Substitutions in a minibinder against an OLD protein-like TOPRIM domain

The target is an OLD protein-like TOPRIM domain-containing protein from Actinomycetota.

Target sequence: MLVEGASDRAAVEALADTQGRSLAADGWAVLPMGGAMSVRRYVGLLGPDGLGLALRGLCDAAEVRFFDRAGMRPADVHVCRPDLEGELIRALGTAGVEAVLDDEGDLRLFRMFQQQPAQRPRTVEQQLHRFLGTTSGRKEHYGRALVLALPADRVPGPLLGLLARG

Starting binder sequence: SFYEELLRILRDPKLSPEQRYENVYRLLLRYIPEGADEFRRRYEELVRENPGRPPPSNPYFLVVFVNILLEVLGEVEERRRQ

Nothing here was measured: all structures and effects on binding are computed predictions.

The first round changes arginine 11, in the binder's first helix, to glutamate, and predicted affinity falls. Arg11 donates hydrogen bonds to the backbone of Asp49 and Gly50 in a target loop, whereas Glu11 only grazes Gly50 and Leu51. A carboxylate cannot donate to backbone carbonyls, which probably explains the loss. The starting binder remains the best design so far.

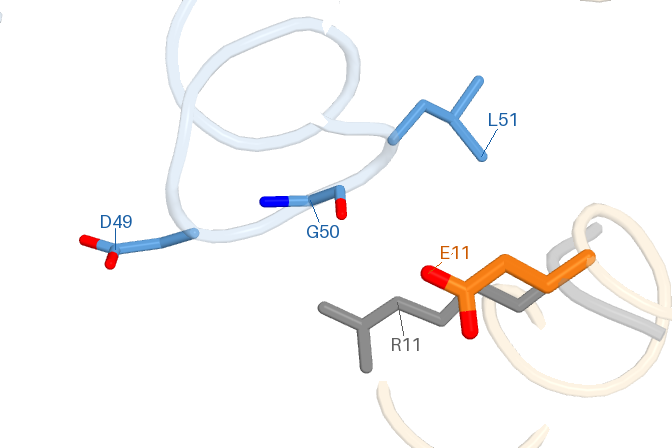
Arginine 11 to glutamate beside target Asp49, Gly50 and Leu51, with the old side chain gray, the new one orange and target residues blue. The close-ups each come from a single predicted structure, whose polar contacts are dashed; the text counts only contacts that most of the models share.

Changing tyrosine 60 to phenylalanine, in the binder's fourth helix, leaves predicted affinity about level. The ring still rests on target Ala24, while trading Ala29 for Gly27. The hydroxyl seems dispensable, but with no gain, Tyr60 stays.

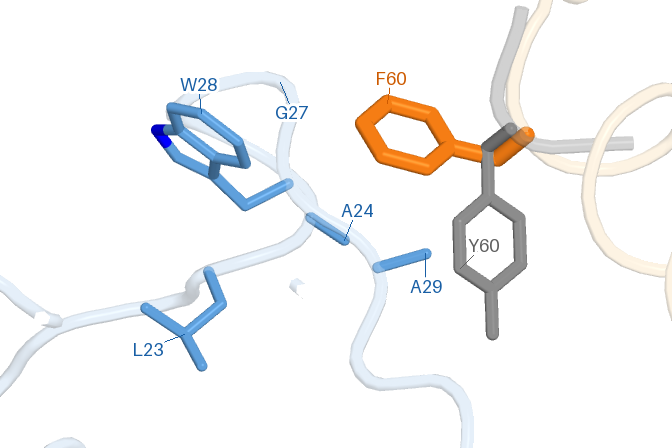
Tyrosine 60 to phenylalanine near target Ala24, Gly27 and Ala29.

Next, binder arginine 11 becomes phenylalanine, which is expected to hurt badly. The model can no longer place the binder reliably, so the new contacts are unknown. Like glutamate, phenylalanine has no side-chain donor to offer the target's Asp49 and Gly50 backbone.

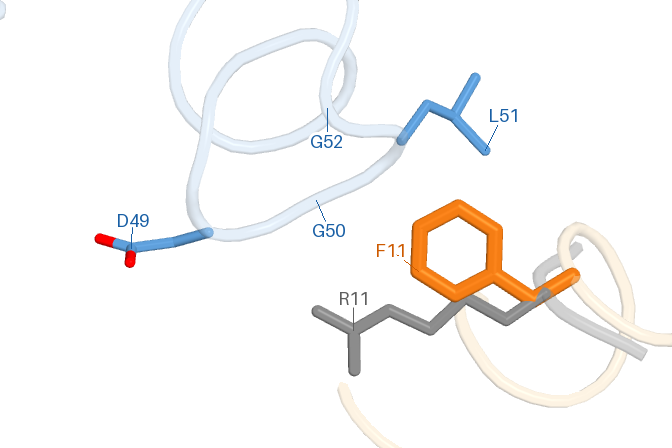
Arginine 11 to phenylalanine by the target loop from Asp49 to Gly52.

Round four combines tyrosine 3 to serine with asparagine 67 to valine, and the pair is inferior by the score. Originally, binder Tyr3 lies against target Gly44 and hydrogen bonds to its backbone, while binder Asn67 touches target Leu31 and hydrogen bonds to Tyr42. Serine is much shorter than tyrosine and valine lacks a polar group, but the new complex is too uncertain to show which matters.

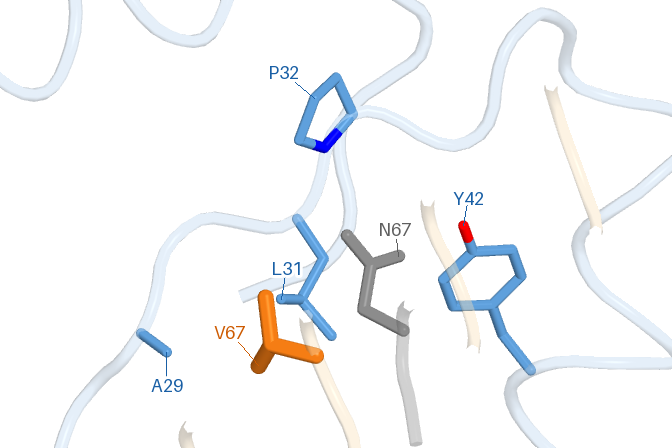
Asparagine 67 to valine near target Leu31, Pro32 and Tyr42.

Substituting leucine 62 to phenylalanine together with glutamate 71 to tyrosine is expected to reduce affinity. Binder Leu62 sits against target Leu51, which Phe62 merely brushes. Glu71 skims target Pro32 and Tyr42, and Tyr71 finds no lasting partner. Binder Tyr60 also leaves target Ala24 and Ala29, and Val66 leaves Leu45. The added bulk may shift the fourth helix, though neither ring can be blamed individually.

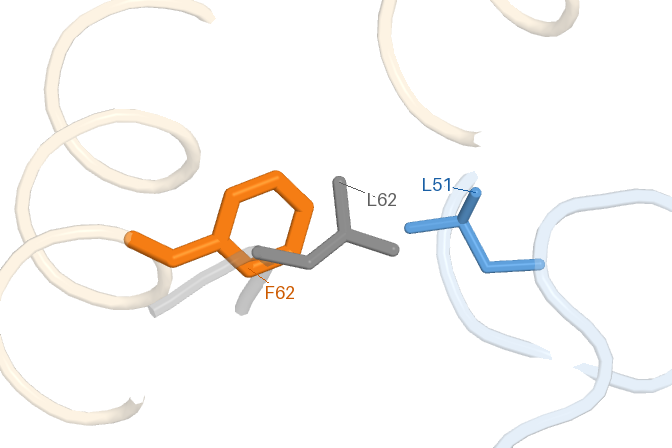
Leucine 62 to phenylalanine beside target Leu51.

With valine 66 changed to phenylalanine, predicted affinity falls sharply. Binder Val66 nestles against Leu45 and Leu46 on a target helix, and the variant yields no dependable arrangement. The likely reason is that this hydrophobic spot has room only for a compact side chain.

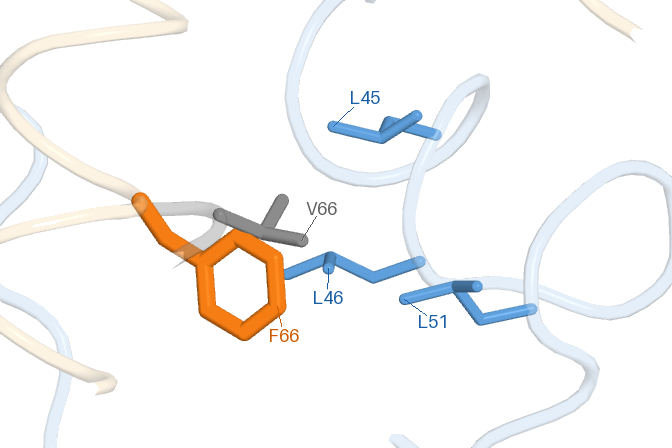
Valine 66 to phenylalanine among target Leu45, Leu46 and Leu51.

Round seven pairs leucine 6 to isoleucine with leucine 70 to tyrosine, and the result is far inferior by the score. Both binder leucines contact target Leu45, and Leu70 also meets Arg41 and Tyr42. Afterwards, the binder's position is unclear. Isoleucine branches closer to the backbone and tyrosine is larger, so either could spoil a close fit.

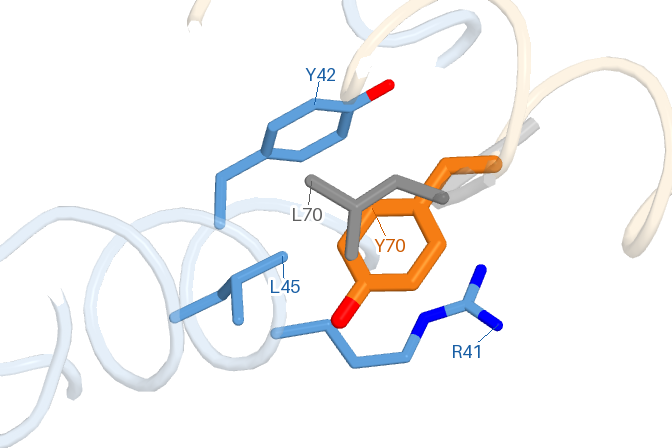
Leucine 70 to tyrosine against target Arg41, Tyr42 and Leu45.

On its own, leucine 70 to phenylalanine is expected to hurt. Binder Phe70 keeps the leucine's partners, target Arg41, Tyr42 and Leu45, but binder Leu6 loses touch with Leu45. Perhaps the ring pushes its neighbor away: a larger side chain can keep its own contacts while costing others.

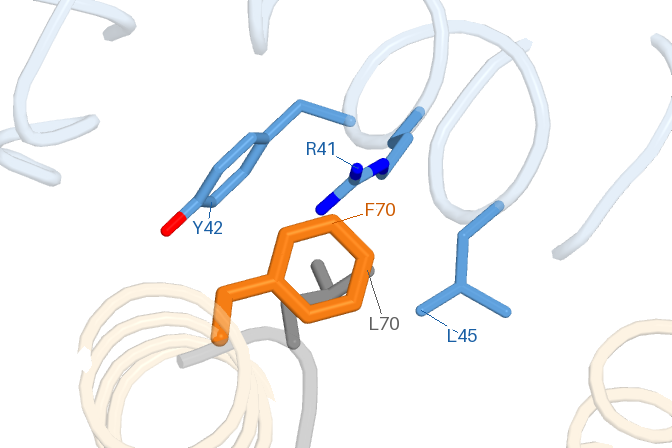
Leucine 70 to phenylalanine against target Arg41, Tyr42 and Leu45.

Tyrosine 3 to phenylalanine makes little difference to predicted affinity and is not kept. The binder gives up both its packing and its hydrogen bond at target Gly44, while its Leu70 gains contact with target Leu46. Either the Gly44 interaction is worth little or the new packing offsets it.

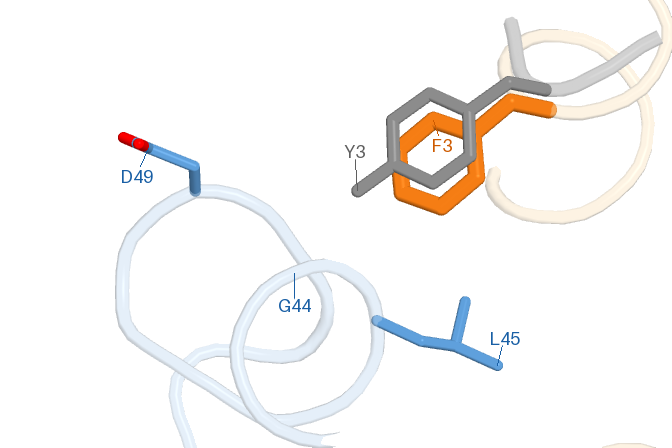
Tyrosine 3 to phenylalanine near target Gly44, Leu45 and Asp49.

Round ten takes binder arginine 11 to tyrosine, and predicted affinity drops steeply, with no trustworthy model of the complex. Tyrosine can donate a hydrogen bond, so a donor alone appears insufficient. Arginine's flexible reach and positive charge probably suit the backbone of target Asp49 and Gly50 better than any of these three replacements.

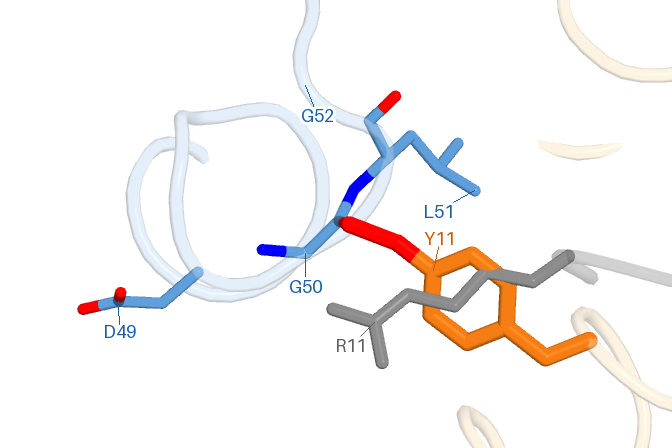
Tyrosine 11 in place of arginine by the target loop from Asp49 to Gly52.

Changing leucine 7 to tyrosine is expected to reduce affinity greatly. Binder Leu7 fits against target Leu45 and Gly50, whereas the variant has no well-defined placement. Glycine lets a partner approach the backbone closely, which may leave no space for a long, rigid ring.

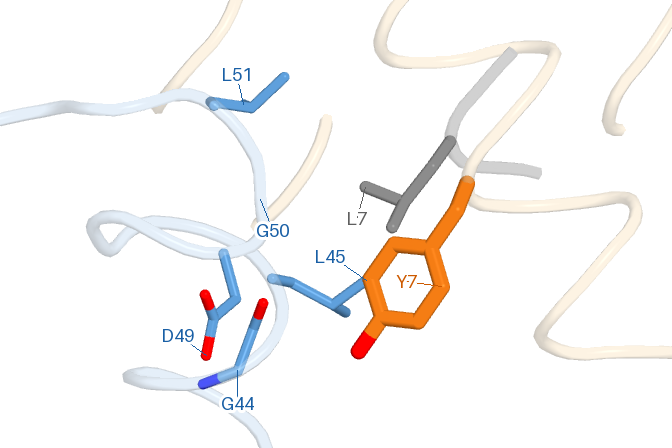
Leucine 7 to tyrosine near target Leu45 and Gly50.

When glycine 74 becomes lysine, predicted affinity rises. Binder Gly74 scarcely reaches target Arg41, but Lys74 extends to hydrogen bond with the backbone of Met33 in a target loop. Farther off, binder Asn58 gains hydrogen bonds to the backbone of target Ala24 and Ala25, and Pro59 meets target Leu53, although binder Leu10 leaves Leu45. The benefit may come from both the new anchor and a resettling of the binder. This is now the best design so far.

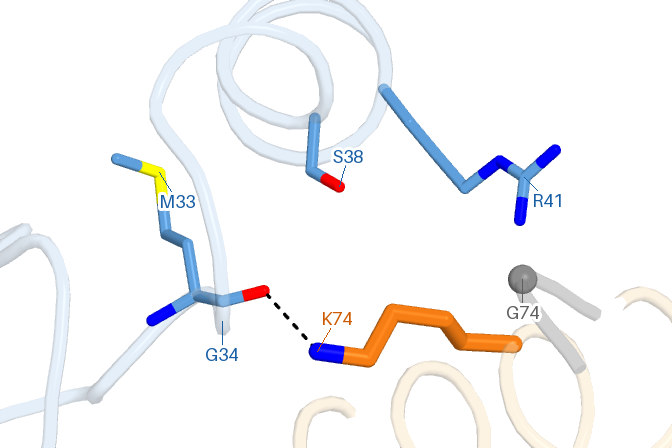
Glycine 74 to lysine near target Met33, Gly34 and Arg41.

On that background, asparagine 67 to histidine is expected to enhance affinity. Binder His67 preserves the asparagine's contact with target Leu31 and its hydrogen bond to Tyr42, and adds packing against Pro32 and Tyr42. The imidazole ring seems to supply more surface while retaining the polar group that valine lacked. His67 is carried forward with Lys74.

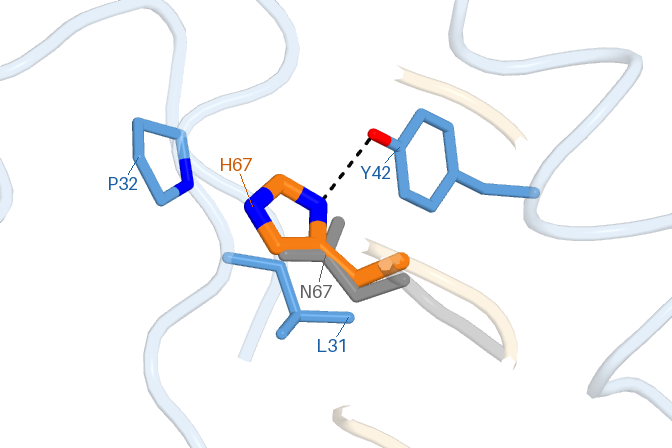
Asparagine 67 to histidine among target Leu31, Pro32 and Tyr42.

Proline 59 to isoleucine, at the start of the binder's fourth helix, is inferior by the score. Either residue touches target Leu53, but other contacts vanish: binder Leu10 with target Leu51, Asn58 with the Ala24 backbone, and Tyr60 with Trp28. Proline's rigidity may hold this region in shape, and it stays.

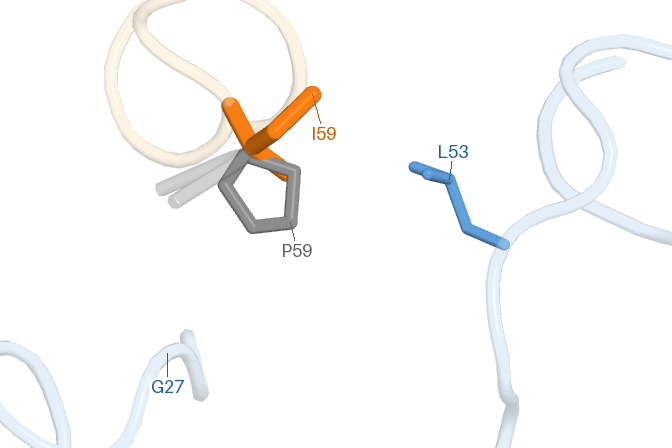
Proline 59 to isoleucine near target Gly27 and Leu53.

Reversing a charge with glutamate 77 to lysine leaves predicted affinity essentially unchanged. Binder Glu77 forms a salt bridge with target Arg41, and Lys77 puts a positive charge there instead. The contacts would suggest a penalty, so they do not explain the result; exposure to water may weaken both interactions. Glu77 is retained.

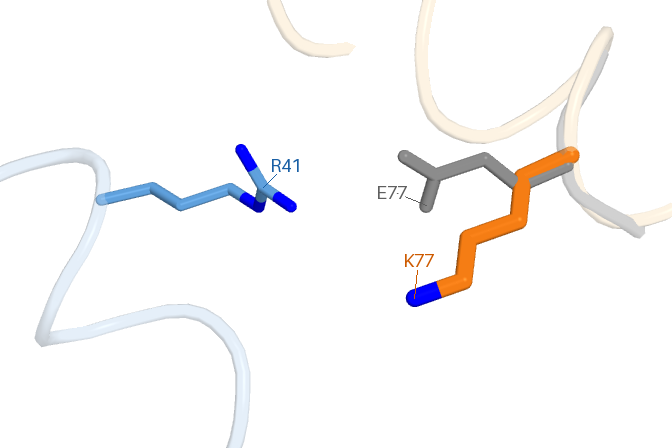
Glutamate 77 to lysine beside target Arg41.

Round sixteen joins valine 66 to isoleucine with leucine 70 to phenylalanine, and is expected to hurt severely. The original binder residues share target Leu45, and enlarging both leaves the complex poorly defined. Phe70 alone was less damaging, which hints that Ile66 adds crowding, but that comparison was made on an earlier design.

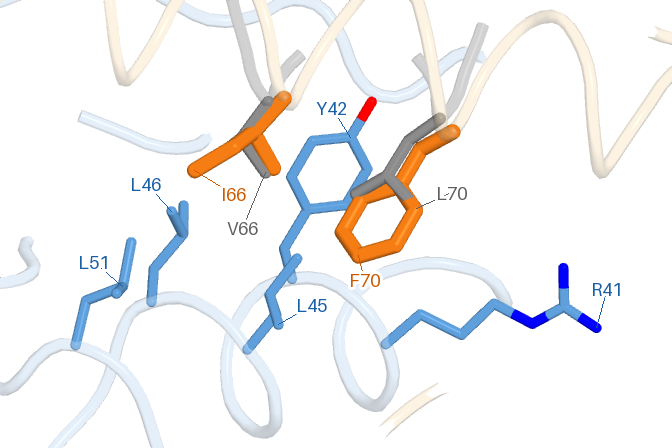
Valine 66 to isoleucine and leucine 70 to phenylalanine around target Tyr42, Leu45 and Leu46.

With binder glutamate 45 changed to arginine and glutamate 71 to glutamine, predicted affinity rises. Position 45, in the binder's third helix, has no stable contact with the target before or after. Glu71 only brushes target Tyr42, whereas Gln71 hydrogen bonds to it and to the Met33 backbone. Binder Lys74 gains packing on target Gly34, and Leu10 loses target Leu51. Glutamine's amide can donate where glutamate cannot, making it a plausible contributor, but the pair also makes the binder more positive and neither substitution is tested alone. Both enter the best design so far.

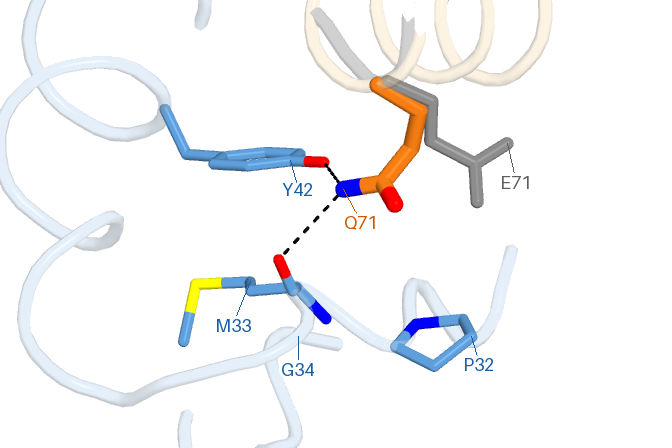
Glutamate 71 to glutamine near target Met33, Gly34 and Tyr42.

Valine 64 to tyrosine is expected to reduce affinity. Binder Val64 hardly meets target Ala29, while Tyr64 lies against Ala29 and Leu31 on a target strand. However, binder Asn58 loses its hydrogen bonds to the target's Ala24 and Ala25 backbone, and Pro59 parts from Leu53. The ring may prop this end of the helix away from the target, and Val64 stays.

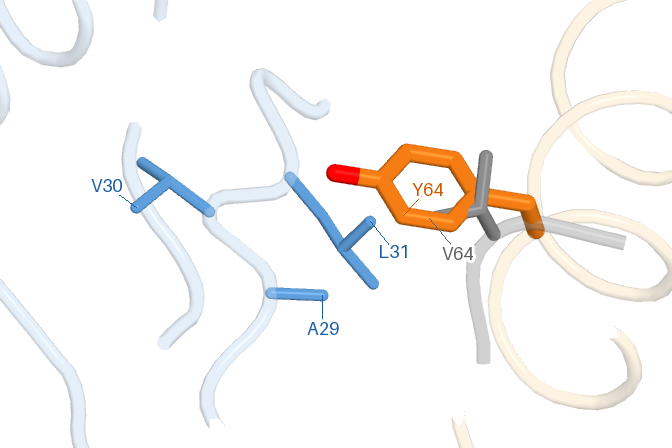
Valine 64 to tyrosine over target Ala29, Val30 and Leu31.

The best design overall comes from round seventeen and carries Arg45, His67, Gln71 and Lys74. It is far superior to the start by the score, and its interface is modelled with confidence.

Final binder sequence: SFYEELLRILRDPKLSPEQRYENVYRLLLRYIPEGADEFRRRYERLVRENPGRPPPSNPYFLVVFVHILLQVLKEVEERRRQ

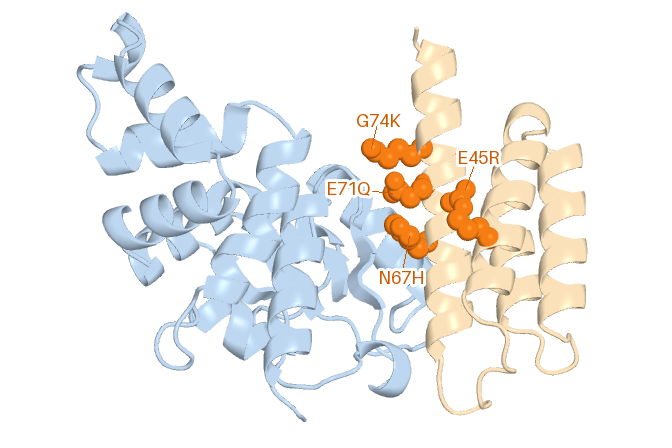
The final complex, with the target pale blue, the binder pale orange and the side chains that differ from the start as orange spheres.

The predictions favor a binder that covers the target's hydrophobic patch with modestly sized aliphatic side chains: Leu6, Val66 and Leu70 around target Leu45, Leu7 at Gly50, Leu62 at Leu51 and Val63 at Leu31. Pro59 is preferred to isoleucine beside target Leu53, and either tyrosine or phenylalanine serves at binder position 60.

Around that patch, they favor hydrogen bonding, often to exposed target backbone. In the final model, binder Arg11 engages target Asp49 and Gly50, Asn58 reaches Ala24 and Ala25, Gln71 reaches Met33, and Lys74 now bonds to Gly34. His67 and Gln71 both bond to target Tyr42, with the histidine adding packing. The binder's Tyr3 hydroxyl and Glu77 salt bridge appear to matter little. The changes to avoid, by these predictions, are replacing Arg11 with an acidic or aromatic residue and forcing aromatic rings into binder positions 7, 64, 66 or 70.